# Reading a minibinder interface, mutation by mutation

The target is the SCP2 sterol-binding domain-containing protein from unclassified Haladaptatus.

Target sequence: MATDHTGPLIFPSQPWFDRYREVINGDEKHAKLADGYGTDFNGDYIFVMTDMPVDEMNEAEMPDFLREELDEFVHETPNDGHVGCAYLGLEDGRCTGARLVESPDAVDHGFVLTATIDDWKDLIDGQVDIISGMMSGRFALDGDMQKTLQYSAAAQRLTELAASVDAQFADEIYTN

Starting binder: MRRRPLTPEQRRMLEELLARFPEPDRPMARRIAEMLLQNGFDGGLEDLEDIVRTVLDTLKAAAQ

Here is the predicted structure of the unmutated complex.
Amino acid sequence: MATDHTGPLIFPSQPWFDRYREVINGDEKHAKLADGYGTDFNGDYIFVMTDMPVDEMNEAEMPDFLREELDEFVHETPNDGHVGCAYLGLEDGRCTGARLVESPDAVDHGFVLTATIDDWKDLIDGQVDIISGMMSGRFALDGDMQKTLQYSAAAQRLTELAASVDAQFADEIYTN
Amino acid sequence: MRRRPLTPEQRRMLEELLARFPEPDRPMARRIAEMLLQNGFDGGLEDLEDIVRTVLDTLKAAAQ
């Protein structure tokens, strides 16, 4: 998927994750803070975004690529509304991959971080730091909490980098 | 996931840990340490202290 900027970067679209990967890999501060991360354990994340507001989106107005991503990667569930999943590969200060996936089972990972889409919006808008979000219960971690907290400065930097990517949301710009 | 109550041994380790921090830091250090202990931390006091100091420093830097 290209980094074409003729339209908005929609979180959580593939173009947004492509840009996020570029920003991470261009950041020397993160590289230093995450030195050694994931070299002796699987440091890769799945992000699970629940209660996605699909019914509030006007699919007819969306670019084809975004409608295709919605159809492929966002699924209705019994208890969590519409759910989307993304993979972020992290190893030794580098992002090795960033992409939408159909489910956590689609890729090896060491961690799953789950929150509502509204909580994810607050995170990528810089309204909440991830450590505080986990302590308050807004973000639920499945994985080695000790490893996550050992690298808390790197995790906070990743949040700052996400907030540096200009983001818009499909339910706010493609309205019925 | 249900949180488990701290064992008596974990409670003793927690109090020993907190004594190593200035009193203004103890409320947050307690929250961090309890999170670790309730999520399967099984190391020693020195390892617990190192992580708690790292997280506390991260939170303080973010508040600047």

All structures and outcomes here are computed rather than measured, with each effect drawn from a comparison of predicted interfaces.

## Round 1: p.Arg31Met and p.Ile51Asn

What happens when the starting binder, our first parent, takes p.Arg31Met in helix 2 and p.Ile51Asn in helix 3?

Result: The variant ranks far lower and is set aside. In the parent, Arg31 rests on target Met135, and Ile51 on target Gln146, Leu149 and Gln150. The variant cannot be placed reliably, so lost hydrophobic packing at 51 is only a possible cause.

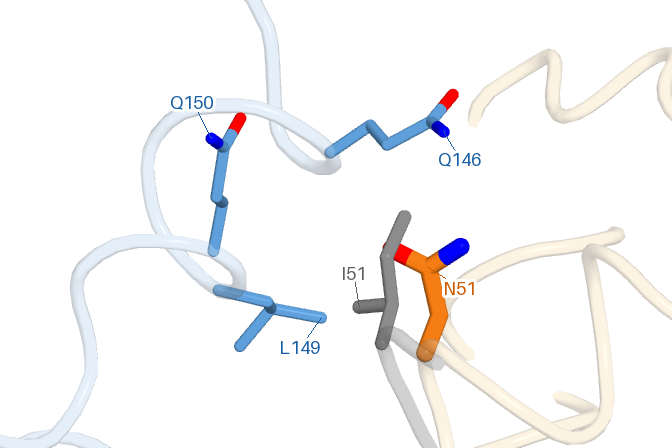
Binder p.Ile51Asn, old side chain gray and new orange, with target Gln146, Leu149 and Gln150 in blue. Each close-up shows one of several predicted models, with close polar atoms joined by dashes; some don't hold up in repeat predictions, and the text doesn't count them.

## Round 2: p.Met35Ser and p.Ile51Arg

How does p.Met35Ser in helix 2 fare alongside p.Ile51Arg?

Result: The pair underperforms badly in silico, and the parent stays. Binder Met35 spans target Met135 and Met145, a greasy surface that serine is probably too small to cover, while arginine would bring charge near target Leu149. No dependable binding geometry emerges to check either idea.

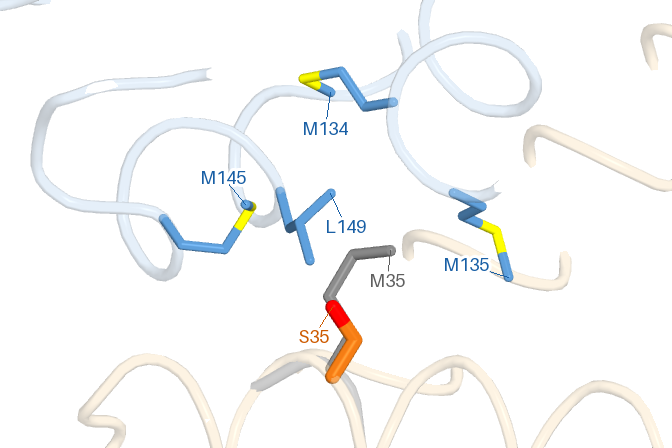
Binder p.Met35Ser, overlaid on the parent's pose, with target Met134, Met135, Met145 and Leu149.

## Round 3: p.Leu36Tyr and p.Phe41Leu

What if helix 2 gains a ring through p.Leu36Tyr while the following loop loses one through p.Phe41Leu?

Result: This design ranks far worse than the parent. Leu36 originally meets target Gln146 and Leu149, and Phe41 also leans on that glutamine. Tyrosine may crowd the spot, but the variant's placement is too uncertain to tell.

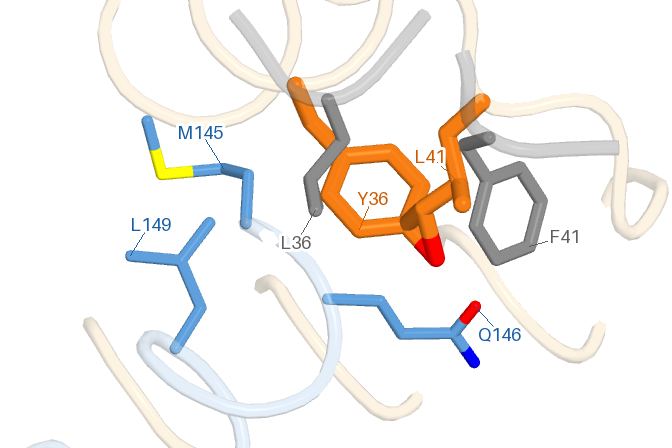
Binder p.Leu36Tyr and p.Phe41Leu with target Met145, Gln146 and Leu149.

## Round 4: p.Phe41Ser and p.Leu59Val

Where do two smaller side chains, p.Phe41Ser in the loop and p.Leu59Val in helix 3, leave the design?

Result: It ranks lower, so neither is kept. Ser41 replaces ring packing on target Gln146 with a hydrogen bond, Val59 still reaches target Ile131, and binder Ala62 settles against target Gln156. The new bond may not repay the nonpolar surface removed.

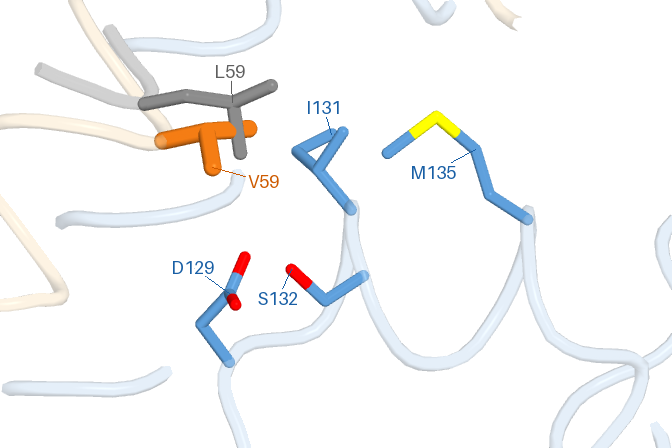
Binder p.Leu59Val with target Asp129, Ile131, Ser132 and Met135.

## Round 5: p.Phe41Leu and p.Thr58Ala

What does p.Phe41Leu do when its partner is p.Thr58Ala in helix 3?

Result: The ranking is about level, and the parent remains. Leu41 only grazes target Gln146, which gains a hydrogen bond from the backbone of binder Asp42. Ala58 still touches target Ser152 but loses threonine's hydrogen bond to it and its contact with target Gln156. That bond looks dispensable, and tyrosine becomes the likelier culprit in round 3.

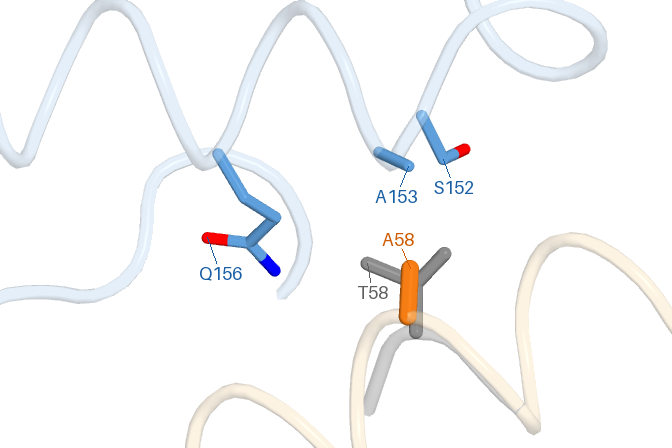
Binder p.Thr58Ala with target Ser152, Ala153 and Gln156.

## Round 6: p.Leu36Val and p.Val55Leu

Suppose helices 2 and 3 trade side chains, through p.Leu36Val and p.Val55Leu. What follows?

Result: The swap ranks far below the parent. Both original residues press on target Leu149, and the variant has no trustworthy docked arrangement. Since composition is unchanged, where the bulk sits appears to matter.

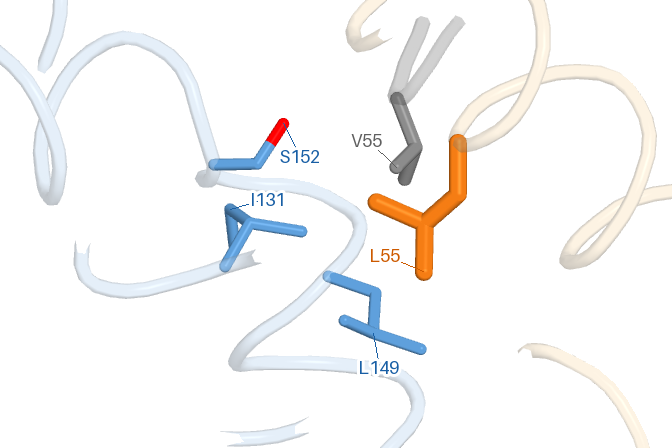
Binder p.Val55Leu with target Ile131, Leu149 and Ser152.

## Round 7: p.Met28Arg and p.Ala62Ile

What comes of p.Met28Arg in helix 2 with p.Ala62Ile near the end of helix 3?

Result: The variant outperforms the parent in silico and replaces it. Ala62 hardly reaches target Gln156, whereas Ile62 lies against both it and target Asp129. Arg28 gives up methionine's contact with target Met135, and binder Thr58 stops packing against target Ser152. Isoleucine's added reach plausibly outweighs these losses, though neither mutation is tested alone.

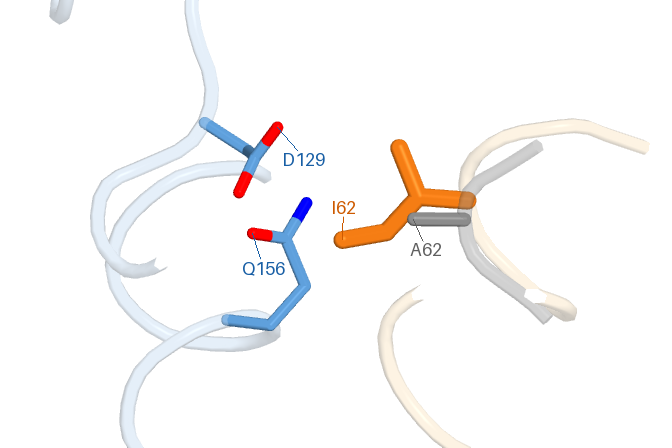
Binder p.Ala62Ile with target Asp129 and Gln156.

## Round 8: p.Arg31Leu and p.Asn39Ile

How does the new parent respond to two nonpolar substitutions, p.Arg31Leu in helix 2 and p.Asn39Ile in the loop?

Result: The design ranks worse and is dropped. Leu31 lacks arginine's steady contact with target Met135, Ile39 touches target Met145 just as asparagine does, and binder Met35 loses a recently gained contact with target Leu149. The extra hydrophobicity finds no new partner.

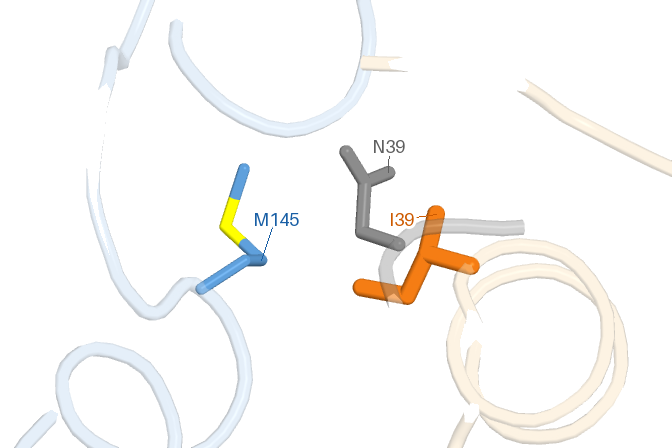
Binder p.Asn39Ile beside target Met145.

## Round 9: p.Ile32Leu and p.Phe41Glu

What would you expect from p.Ile32Leu in helix 2 together with p.Phe41Glu?

Result: They rank much lower than the parent. Leu32 preserves the contact with target Met135, joined by binder Arg28, but Glu41 scarcely meets target Gln146, and binder Met35 slips off target Leu149. Leucine is tolerated at 41 with equally little contact, so glutamate's charge or the altered branching at 32 may be responsible.

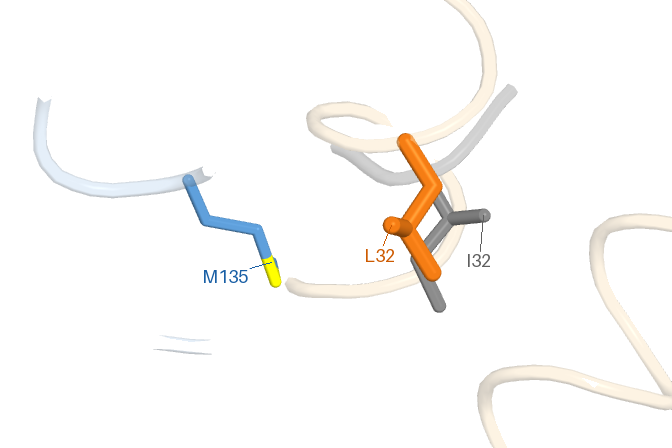
Binder p.Ile32Leu beside target Met135.

## Round 10: p.Ile51Trp and p.Thr58Asn

What is the effect of placing both p.Ile51Trp and p.Thr58Asn on helix 3?

Result: The variant heavily underperforms the parent in silico. Tryptophan may be too large for Ile51's place against target Gln146, Leu149 and Gln150, and asparagine may not reproduce Thr58's fit against target Ser152 and Gln156. Without a reliable complex, both remain guesses.

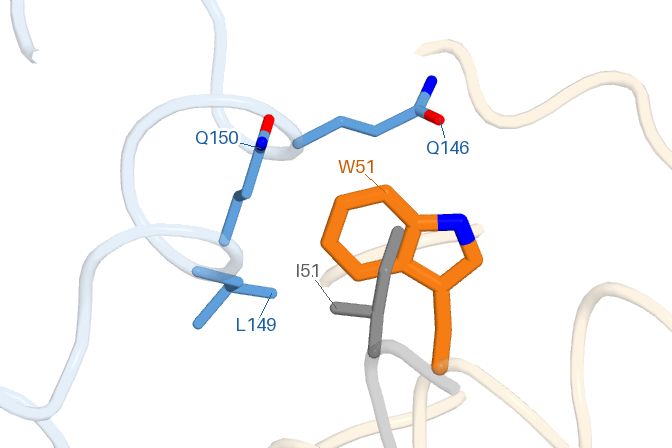
Binder p.Ile51Trp with target Gln146, Leu149 and Gln150.

## Round 11: p.Leu36Arg and p.Thr58Ser

How about p.Leu36Arg, which adds a charge, with p.Thr58Ser, which removes a methyl group?

Result: This pair ranks far worse, leaving the parent in place. The prediction settles on no convincing orientation. Because position 58 has already tolerated alanine, suspicion falls on arginine, which replaces a leucine nestled against target Gln146 and Leu149.

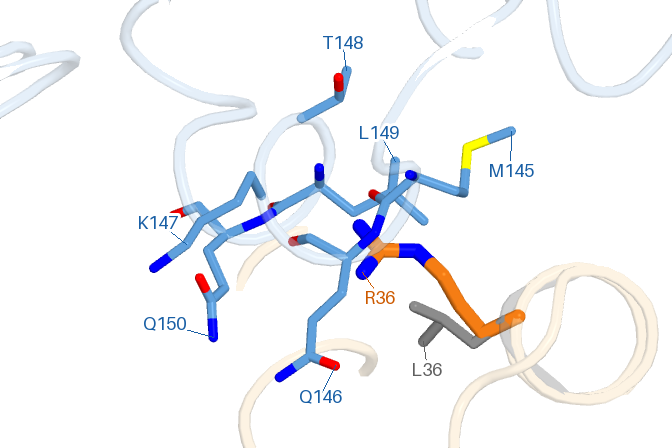
Binder p.Leu36Arg, overlaid on the parent's pose, with target residues Met145 through Gln150.

## Round 12: p.Met35Phe and p.Val55Ala

What if helix 2 grows through p.Met35Phe while helix 3 shrinks through p.Val55Ala?

Result: The design ranks higher and becomes the parent. Phe35 retains methionine's contacts with target Met135, Met145 and Leu149 and adds Met134. Ala55 withdraws from target Leu149, only brushing target Ile131 and Ser152. Binder Thr58 gains target Ala153 but loses its hydrogen bond to Ser152, while binder Arg31 and Leu36 ease off target Met135 and Gln146, respectively.

Aromatic rings pair well with methionine's polarizable sulfur, which may explain the gain, although alanine could also help by making room.

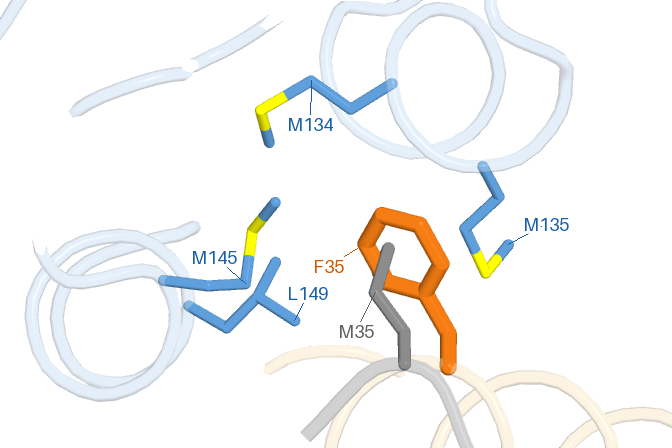
Binder p.Met35Phe with target Met134, Met135, Met145 and Leu149.

## Round 13: p.Ile51Thr and p.Thr54Ala

Together, p.Ile51Thr and p.Thr54Ala move a hydroxyl about one turn along helix 3. How does that rank?

Result: It ranks better, and both mutations join the parent. Thr51 keeps isoleucine's contacts with target Gln146, Leu149 and Gln150. Ala54 sits against target Gln150, where threonine only skims the surface. Binder Leu36 and Thr58 regain packing on target Gln146 and Ser152, respectively.

Smaller side chains may let the helix seat more closely. Threonine also shares isoleucine's beta-branched shape, unlike the asparagine, arginine and tryptophan tried at 51.

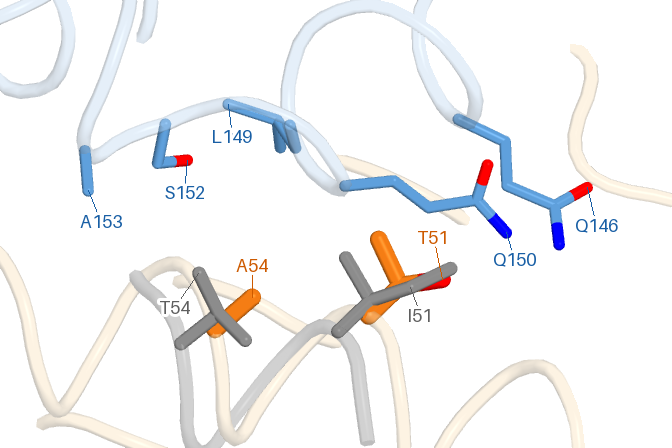
Binder p.Ile51Thr and p.Thr54Ala with target Gln146, Leu149, Gln150, Ser152 and Ala153.

## Round 14: p.Ala54Ser and p.Leu59His

What do two polar substitutions on helix 3, p.Ala54Ser and p.Leu59His, bring?

Result: The variant ranks far lower and is discarded. Ser54 stays against target Gln150 and hydrogen-bonds to its backbone and that of Leu149. His59 exchanges packing on target Ile131 for a hydrogen bond to target Asp129, and binder Arg28 bonds to target Ser132. Meanwhile, binder Phe35 loses target Leu149, and binder Thr58 loses target Ile131. Polar groups must shed water to pair up, so these bonds may return too little to offset the lost packing.

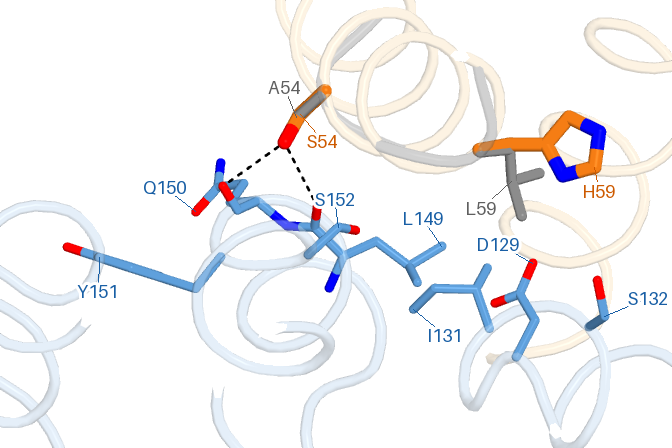
Binder p.Ala54Ser and p.Leu59His with target residues including Asp129, Ile131, Leu149 and Gln150.

## Round 15: p.Arg31Ala and p.Asp47Glu

Where does the design land with p.Arg31Ala in helix 2 and p.Asp47Glu in helix 3?

Result: It roughly ties with the parent, which is retained. Position 31 only grazes target Met135 before and after, and Glu47 loses aspartate's faint contact with target Gln146. Binder Thr51 gains a hydrogen bond to that glutamine without evident benefit. Both mutated positions seem peripheral here.

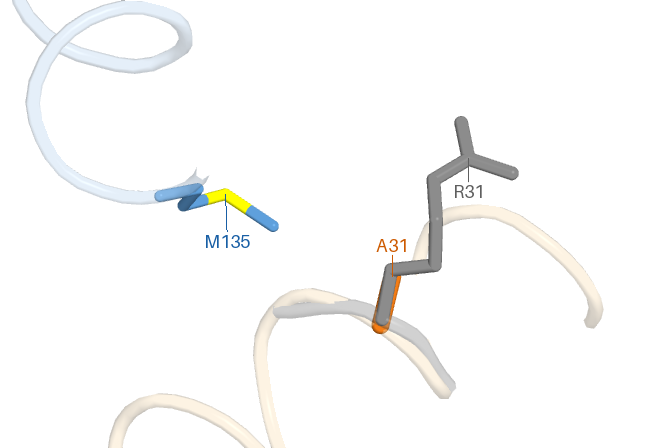
Binder p.Arg31Ala beside target Met135.

## Round 16: p.Arg3His and p.Thr58Asn

What happens when p.Thr58Asn comes with p.Arg3His in the N-terminal loop?

Result: The combination sharply underperforms the parent in silico. Neither residue at 3 holds a lasting target contact, which points toward 58. Threonine there meets target Ile131, Ser152, Ala153 and Gln156 and hydrogen-bonds to the Ala153 backbone. Asparagine keeps only the packing on Ser152 and Ala153, and binder Phe35 loses target Leu149. The longer, more polar amide probably fits poorly.

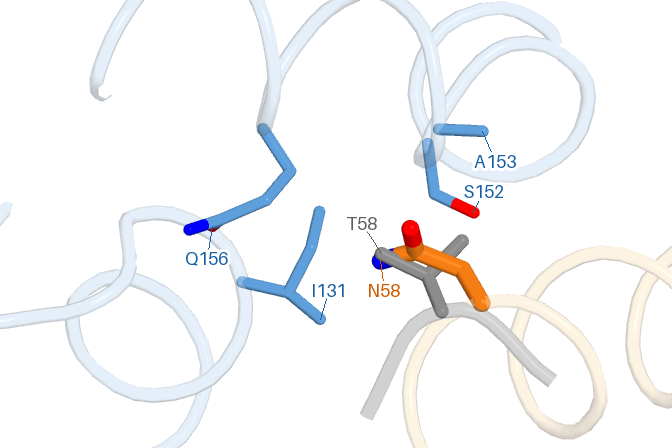
Binder p.Thr58Asn with target Ile131, Ser152, Ala153 and Gln156.

## Round 17: p.Asp47Gln and p.Leu59Gln

How do two glutamines on helix 3, p.Asp47Gln and p.Leu59Gln, compare with the parent?

Result: The ranking is essentially unchanged, and neither is adopted. Gln47 turns a marginal contact with target Gln146 into packing and a hydrogen bond, and binder Thr51 bonds there too. Gln59 bonds to target Ser132 and, unlike histidine, preserves leucine's contact with target Ile131. Losses may cancel these gains, as binder Phe35 leaves target Leu149 and binder Asn39 leaves target Met145.

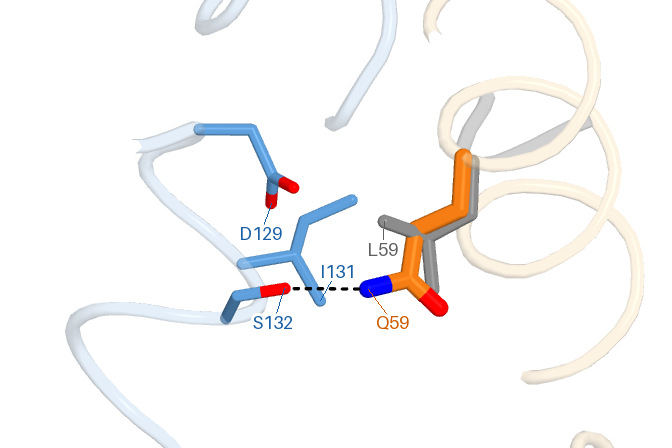
Binder p.Leu59Gln with target Asp129, Ile131 and Ser132.

## Round 18: p.Leu36Met and p.Phe41Arg

What about longer, more flexible side chains, p.Leu36Met in helix 2 and p.Phe41Arg in the loop?

Result: They rank much worse than the parent. Met36 holds target Gln146 and Leu149 but loses Met145, as does binder Asn39. Arg41 hardly touches target Gln146, where the ring lay. This corner seems to favor leucine's shape and an uncharged neighbor, though the two effects cannot be separated.

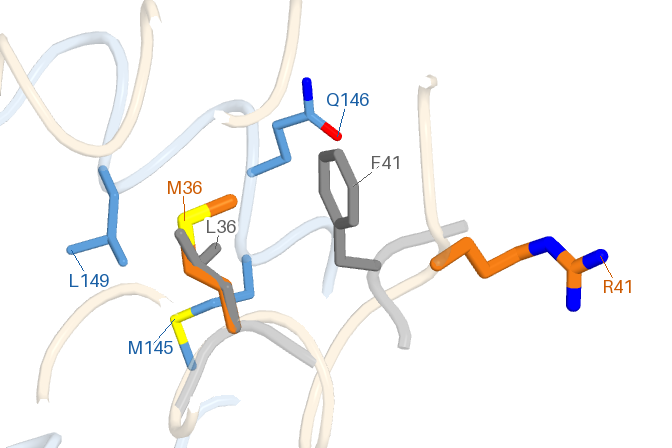
Binder p.Leu36Met and p.Phe41Arg with target Met145, Gln146 and Leu149.

## Round 19: p.Ala54Ser and p.Ala55Gln

What follows if adjacent alanines in helix 3 change through p.Ala54Ser and p.Ala55Gln?

Result: The variant ranks far lower, and the parent stands. Ala54 rests on target Gln150, and Ala55 lightly touches target Ile131, Leu149 and Ser152. Larger, polar residues may not fit between the helices, but the modelled complex is too uncertain to confirm this.

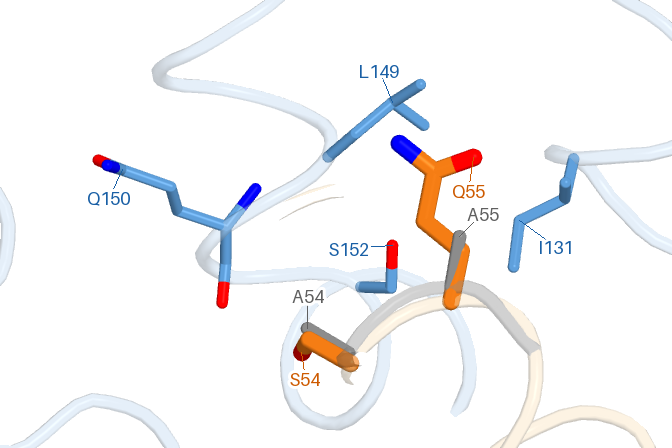
Binder p.Ala54Ser and p.Ala55Gln, overlaid on the parent's pose, with target Ile131, Leu149, Gln150 and Ser152.

## The final design

The best design overall comes from round 13 and carries p.Met28Arg, p.Met35Phe, p.Ile51Thr, p.Thr54Ala, p.Val55Ala and p.Ala62Ile. It ranks far higher than the start, with a confidently predicted interface.

Final binder: MRRRPLTPEQRRMLEELLARFPEPDRPRARRIAEFLLQNGFDGGLEDLEDTVRAALDTLKAIAQ

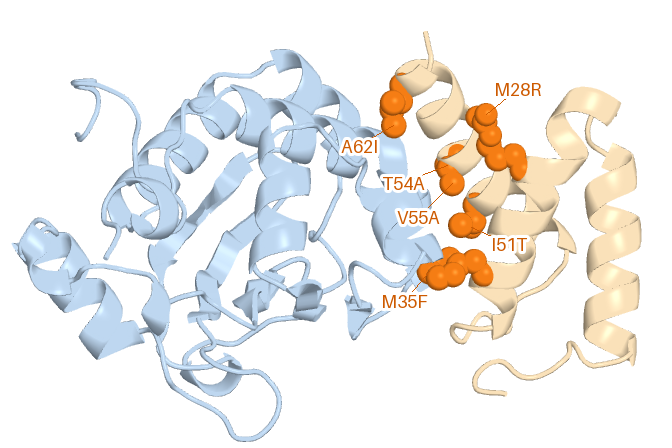
The final complex, with the target pale blue, the binder pale orange and side chains that differ from the start as orange spheres.

## What does this target want from a binder?

The predictions favor close, largely nonpolar packing, though paired mutations make each position's preference an inference. On binder helix 2, they favor Ile32 against target Met135, an aromatic Phe35 across target Met134, Met135, Met145 and Leu149, and Leu36 beside it. In the binder loop, Asn39 meets target Met145, and a hydrophobic residue at 41 suits the spot by target Gln146.

Along binder helix 3, they favor a compact, beta-branched residue at 51 and alanines at 54 and 55, near target Leu149 and Gln150. Binder Thr58 bridges target Ile131, Ser152, Ala153 and Gln156, position 59 does best with leucine or glutamine reaching target Ile131, and binder Ile62 extends the interface to target Asp129.

They disfavor designs with charge at binder positions 36, 41 or 51, extra bulk at 51 or 55, asparagine at 58, or hydrogen bonds gained at the expense of packing.